Side-chain edits to a minibinder against FliS

The binder covers a mostly helical surface of the flagellar secretion chaperone FliS from Oceanospirillaceae, where nonpolar side chains and glycines lie among lysines and glutamates. The binder is a helical protein of 84 residues that faces the target with its second and third helices. All structures here are modelled, and every effect on binding is predicted from them rather than measured.

Target sequence: MYKGINQYRQIDTETAVHNASPHRLIQMLFEGALKSVTAAKGAMDNGSPAQLGEHIKKAATIIAGLEEGLDKENGGELAENLERLYQHAQDTLVLAQSEKSVAKLDQVTAILLELKSGWDQVAPSAD

Starting binder sequence: SSPEFVALLQELMALLRKIIEIEDKDSPEFKKLQSQIVAVMAKLIEVMMESDDIDEKDLKKAIKLMLYFLGDGDEDEVKKILNQ

This is the structural model for those sequences.
Amino acid sequence: MYKGINQYRQIDTETAVHNASPHRLIQMLFEGALKSVTAAKGAMDNGSPAQLGEHIKKAATIIAGLEEGLDKENGGELAENLERLYQHAQDTLVLAQSEKSVAKLDQVTAILLELKSGWDQVAPSAD
Amino acid sequence: SSPEFVALLQELMALLRKIIEIEDKDSPEFKKLQSQIVAVMAKLIEVMMESDDIDEKDLKKAIKLMLYFLGDGDEDEVKKILNQ
Repeated sequence: MYKGINQYRQIDTETAVHNASPHRLIQMLFEGALKSVTAAKGAMDNGSPAQLGEHIKKAATIIAGLEEGLDKENGGELAENLERLYQHAQDTLVLAQSEKSVAKLDQVTAILLELKSGWDQVAPSAD
Repeated sequence: SSPEFVALLQELMALLRKIIEIEDKDSPEFKKLQSQIVAVMAKLIEVMMESDDIDEKDLKKAIKLMLYFLGDGDEDEVKKILNQ
């Protein structure tokens, strides 16, 4: 009875969902945080302290949200280790701003790339 | 905040208010709202990446709503955020 309905949904819904899956949304948040850190590096060279602060704040807000999304209650030692990495990245952003340190921004970039790489390797159906 | 971001955030909130009222999570209505919510979240992130004109308060609300929804979050937590 409902073969046509399922195939219709597969044509329209699967195409839309592939571009906006929950797994992809997290990838986009990592990309947003990385873009903000890159913009902060640019602001250290050519921007005002206010522009630097805006880019740092955006990056920190995204990273704090990603940390808050961790399943700390059921994720065990891995989730605790990830929490410490996210917290270290946030602390390092604060120091990068106060010290005007590109090196500390590069450290945050490295942490985010490692975290994103681990997320990119998680299959969406493994959820 | 960017008018586009504010409009998308308000759309996300309206969709979340609708979906928390649906008891049958297998219904076509629930599934359609799910798809709409995810699409709006993707648009929010795209605008967030391209705009420098977003207030911290609006940014925090958007990020919290997205991550609680994606984390299969408690409806009560979503309701709290929607009332802020």

Each step is compared with the parent sequence, meaning the best design so far, and its edits carry forward only if it ranks better. Edits always refer to binder residues.

Step 1 combines A42W and E56Q, and the pair ranks worse. In the parent, A42 on helix 2 grazes target A20, L25 and M28, while E56 on helix 3 forms a salt bridge with target K57. The variant cannot be placed reliably, so crowding by tryptophan and loss of the charge pair are only possible explanations.

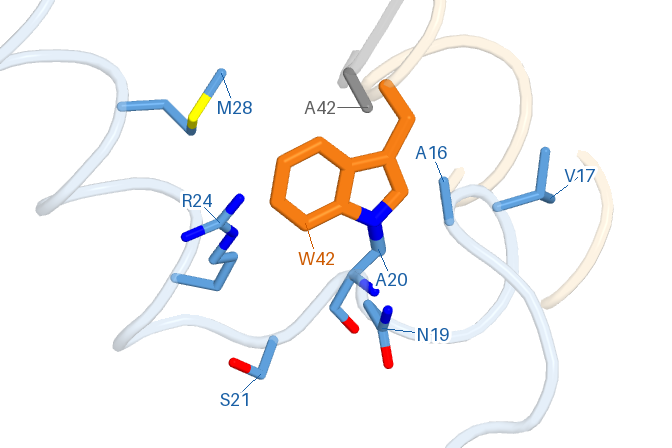
A42W near target A20, R24 and M28, with the old side chain gray, the new one orange and target residues blue. Here and below, any dashes link polar atoms that lie close in one sampled model; the text counts only contacts that most of the models share.

Step 2, M41V, is predicted to impair binding. M41 on helix 2 rests against target L25, and with valine the model finds no dependable arrangement. The shorter, branched side chain may fail to reach the leucine, and it is also less suited to a helix.

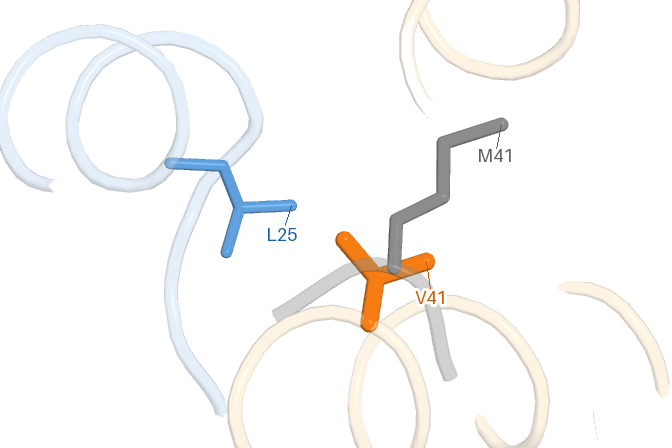
M41V beside target L25.

Step 3 makes Q10N and E56L, which together are expected to hurt. Q10 on helix 1 has no lasting target contact, whereas leucine at 56 gives up the charge that pairs with target K57. The resulting complex is uncertain, and either edit could be responsible.

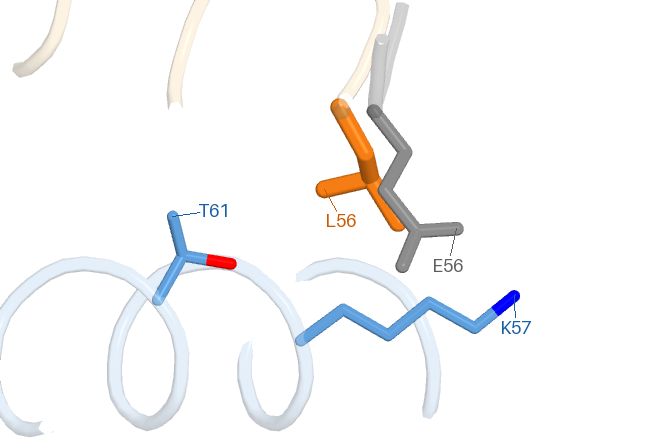
E56L with target K57 and T61.

In step 4, E56W alone makes the design less likely to bind, by the model. A bulky ring replaces the salt-bridge partner of target K57, and no clear binding mode emerges. This parent may depend on the charge pair, or tryptophan may simply fit poorly.

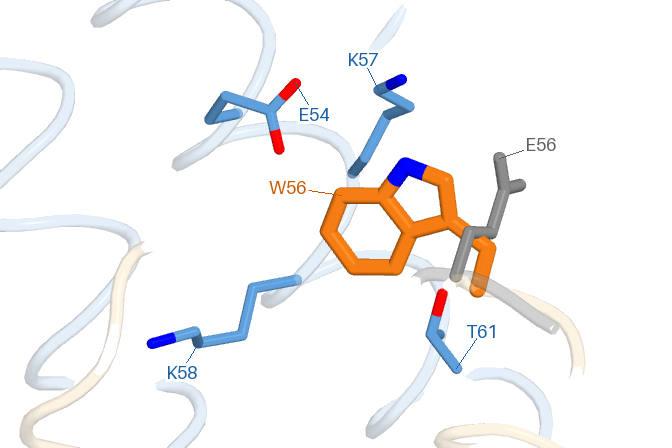
E56W among target E54, K57, K58 and T61.

Step 5 pairs V38Y with E56R, and predicted binding is far stronger. On helix 2, V38 lay against target A20, while Y38 reaches target P22 and L25. The binder shifts, and its I63 now meets target I62. R56 still lies along target K57, but with like charges replacing the salt bridge. That makes the tyrosine's broad ring the likelier source of the gain, though this step does not separate the edits. Both enter the parent sequence.

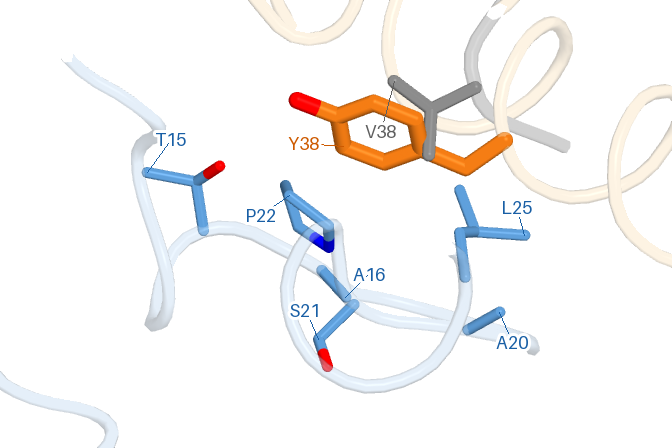
V38Y near target A20, P22 and L25.

Step 6, Y38I, ranks far worse. The ring that covered target P22 and L25 is gone, and the model no longer settles on a placement. This single edit shows that the parent depends on its tyrosine, probably because a compact branched side chain cannot span the same patch.

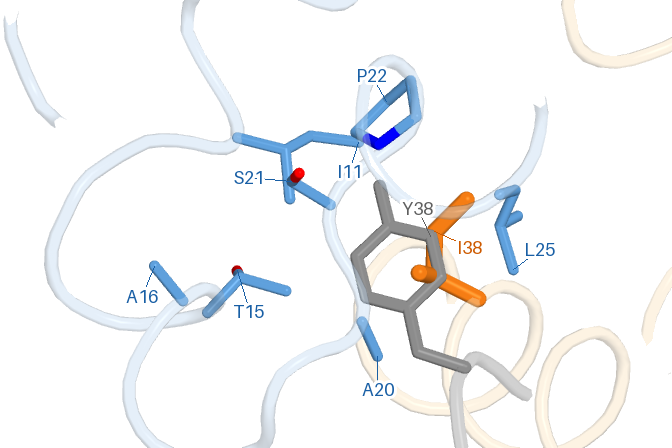
Y38I near target A20, P22 and L25.

With D72K in step 7, predicted binding is weaker. The loop residue D72 has no persistent partner on FliS, and lysine only brushes target E68, G69 and L70. These faint contacts do not explain the loss.

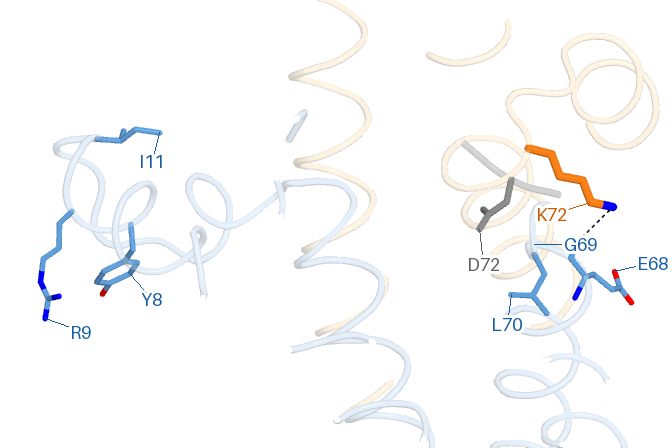
D72K with target E68, G69 and L70.

Step 8 introduces S35L and A42V, which are expected to hurt greatly. Both sit on helix 2, where S35 skims target V17 and A42 fits against target M28. The variant has no trustworthy placement. Larger side chains may hold the helix away from FliS, although neither edit is tested alone.

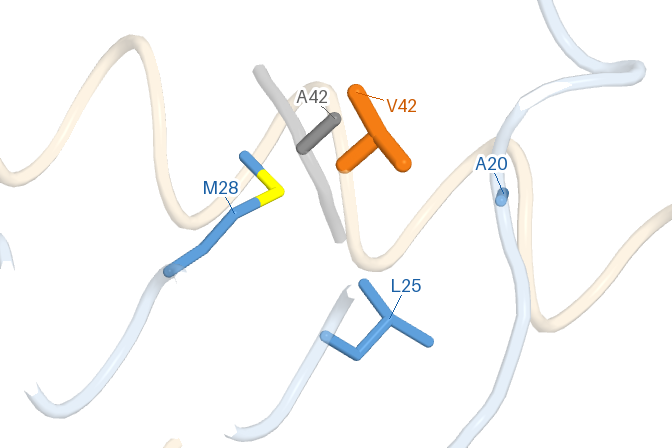
A42V facing target A20, L25 and M28.

Step 9, R56F with G73Q, is predicted to improve binding. Phenylalanine keeps the contact with target K57 without putting a positive charge beside it, and its ring suits the hydrocarbon stem of a lysine. Loop position 73 makes no consistent target contact before or after. Relief of repulsion at 56 is therefore plausible but unproven, and both edits carry forward.

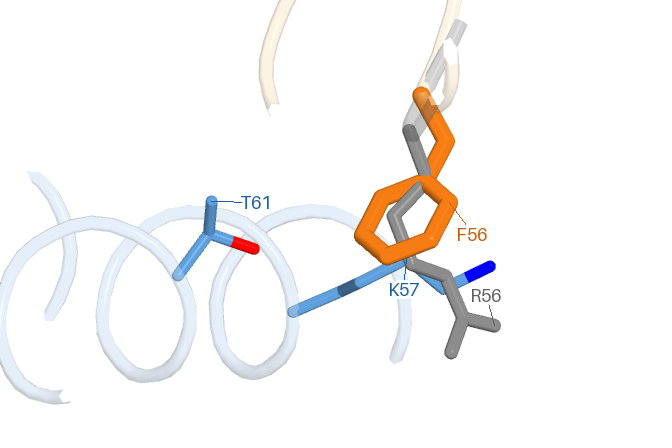
R56F beside target K57 and T61.

In step 10, M49R ranks worse. M49 on helix 2 lies across target E31, G32 and K35, with a backbone hydrogen bond to K35. Arginine gains a salt bridge to E31 and stays against G32, but loses the K35 contacts. The new charge pair apparently does not repay the loss of methionine's close fit.

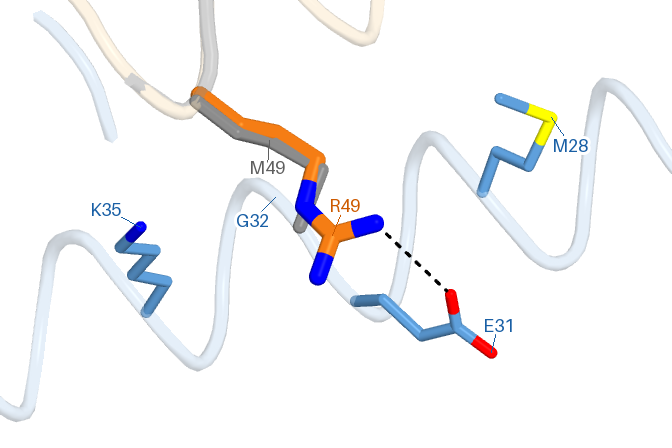
M49R with target E31, G32 and K35.

Step 11 joins I45A to K64E, and predicted binding is much weaker. I45 on helix 2 contacts target M28 and L29, whereas alanine retains only M28. Binder A42 loses target M28, and binder M49 trades its packing against target K35 for M28. On helix 3, position 64 loses a glancing contact with target E68. A gap in the nonpolar interface seems likely, though the charge reversal may also contribute.

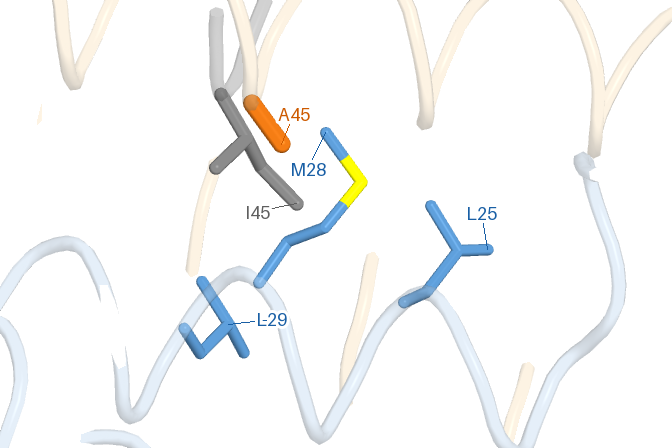
I45A facing target L25, M28 and L29.

Step 12, Y38M with A42E, leaves the design far less likely to bind, by the model. Methionine keeps target P22 and L25 and exchanges A20 for S21. E42 keeps target M28, adds A20 and L25, and hydrogen-bonds to the A20 backbone, while binder I45 also gains L25. The added contacts do not account for the result. Burying a carboxylate among nonpolar groups may be costly, as may losing the aromatic ring.

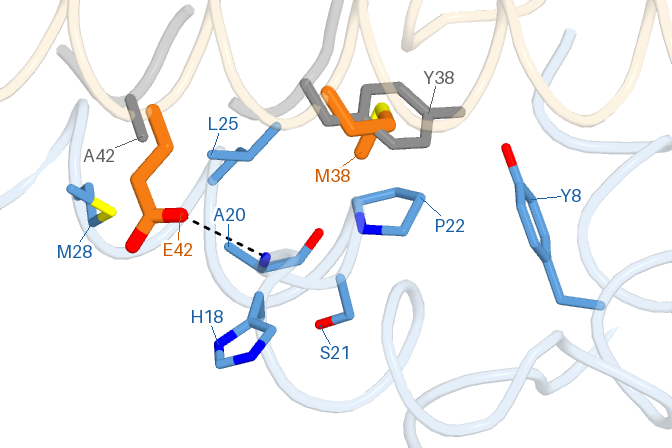
Y38M and A42E with target A20, P22, L25 and M28.

Step 13 makes M49S and L70E, a combination predicted to impair binding severely. In the parent, M49 spans target E31, G32 and K35, and binder L70 on helix 3 sits against target P22 and L25. No reliable complex is obtained. Serine is probably too short for the first site and glutamate too polar for the second, but their shares are unknown.

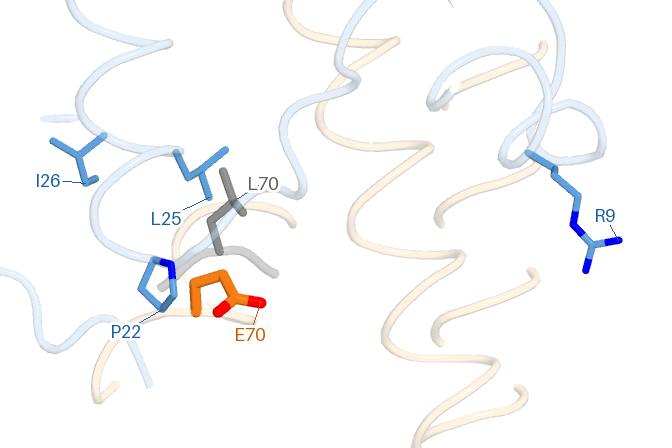
L70E near target P22, L25 and I26.

Step 14, L67I, is expected to help. On helix 3, leucine touched target L29, G65 and L66, and isoleucine keeps the latter two. Elsewhere, binder I45 gains target L25 and binder L70 gains target I26. The change in branching seems to let the surrounding residues seat more closely, and I67 joins the parent sequence.

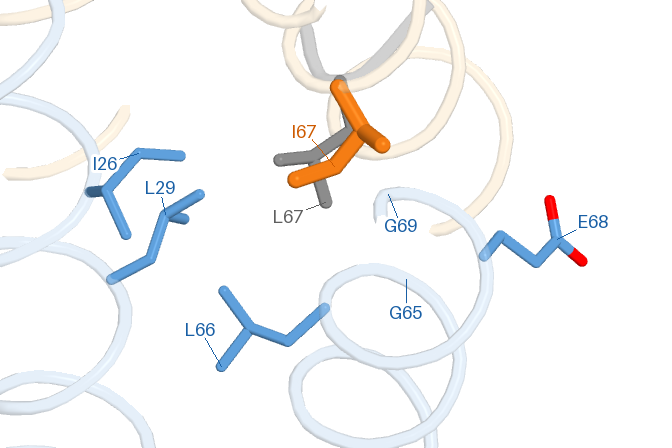
L67I among target I26, L29, G65 and L66.

In step 15, F56L and K60E leave predicted binding about the same. F56 touched target K57 and T61, while leucine reaches only K57. One turn along helix 3, E60 rests against T61, which K60 only grazed. The changes may offset each other, and the parent sequence stays as it is.

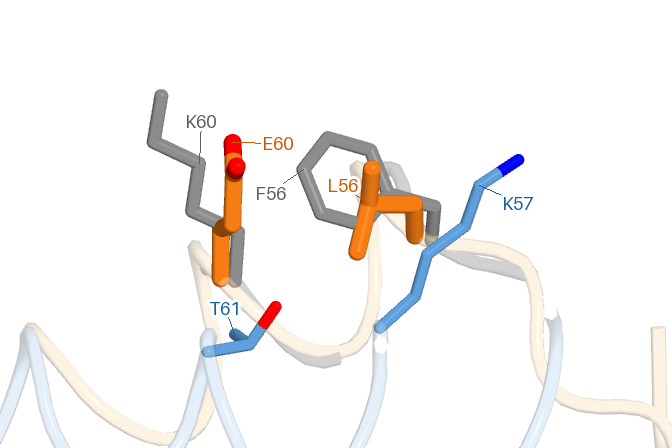
F56L and K60E beside target K57 and T61.

Step 16, F30Y with S51D, ranks about level with the parent. Position 30 on helix 2 has no sustained target contact in either form. Loop position 51 keeps its backbone hydrogen bond to target K58, which may explain its tolerance. Binder L70 loses target I26 without evident cost.

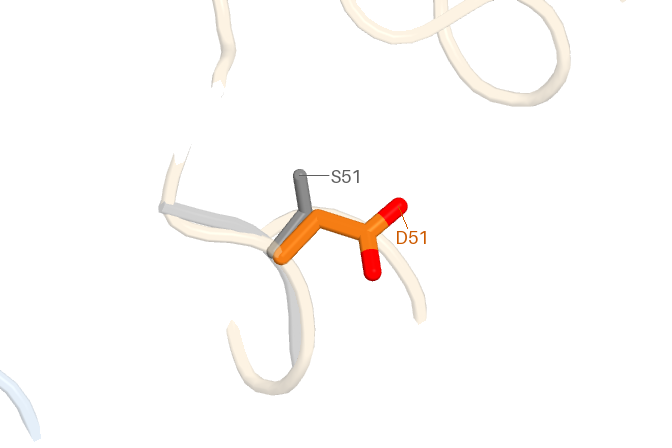
S51D, with no target residue near enough to be drawn.

Step 17, F56Y, is expected to make little difference. Either ring lies against target K57 and T61, so the added hydroxyl appears to neither supply nor disrupt anything important. Phenylalanine is retained.

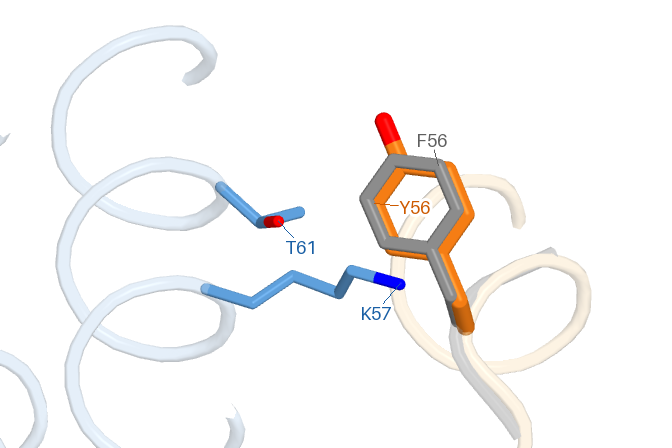
F56Y beside target K57 and T61.

Step 18 combines M49G and L59F, and predicted binding is weaker. Glycine preserves the backbone hydrogen bond to target K35 but gives up the packing against E31, G32 and K35. On helix 3, F59 keeps leucine's contacts with target K58 and T61 and adds I62. Meanwhile binder M48 loses target I62, and binder I45 loses target L25. The missing methionine, displacement by the larger ring, or both could be responsible.

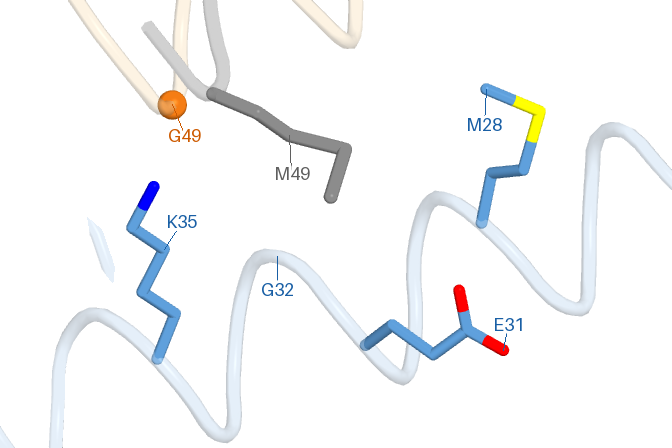
M49G with target E31, G32 and K35.

Step 19, D52G, leaves the ranking essentially unchanged. This loop position brushes target H55 and K58 as aspartate, and E54 and K58 as glycine, which suggests that its side chain contributes little.

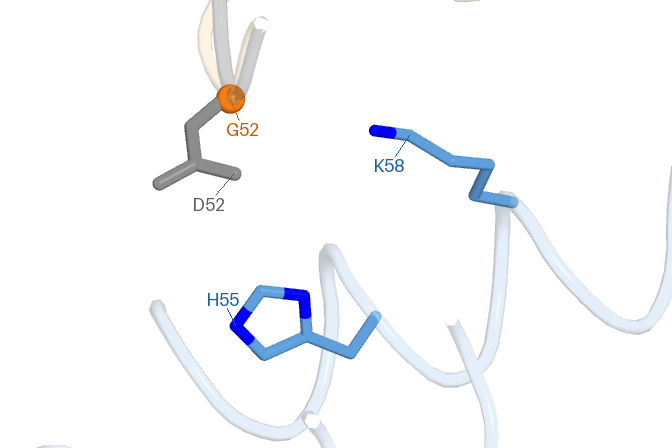
D52G near target H55 and K58.

The best design overall is the one from step 14. It differs from the start by V38Y, E56F, L67I and G73Q, ranks far better, and has a confidently modelled interface.

Final binder sequence: SSPEFVALLQELMALLRKIIEIEDKDSPEFKKLQSQIYAVMAKLIEVMMESDDIDFKDLKKAIKLMIYFLGDQDEDEVKKILNQ

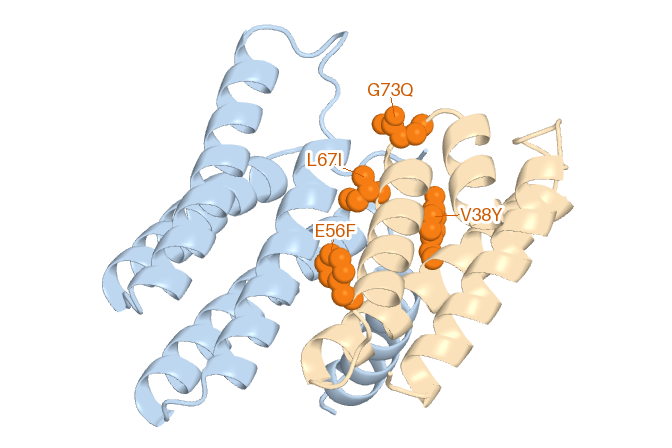
The whole final complex, with the target pale blue, the binder pale orange and side chains that differ from the start as orange spheres.

The predictions favor a largely nonpolar binder face built from two helices. On helix 2, they favor tyrosine at 38 over target A20, P22 and L25, methionine at 41 against target L25, and methionine at 49 across target E31, G32 and K35. Paired edits also suggest keeping a small residue at 42 and a substantial aliphatic one at 45, both facing target M28.

On helix 3, isoleucine is preferred to leucine at 67, against target G65 and L66. Phenylalanine and tyrosine serve about equally at 56, beside target K57 and T61. Binder L59, I63 and L70 extend the nonpolar face, while binder Y68 hydrogen-bonds to target E68, and binder M48 and S51 make backbone hydrogen bonds to target K58. These supporting contacts are not tested individually.

The predictions argue against short branched replacements at 38 and 41, arginine at 49 and lysine at 72. With less certainty, they also disfavor bulk at 42, very small residues at 45 or 49, positive charge at 56, and glutamate at 42 or 70. Close nonpolar fit appears to count for more on this surface than an added salt bridge or hydrogen bond.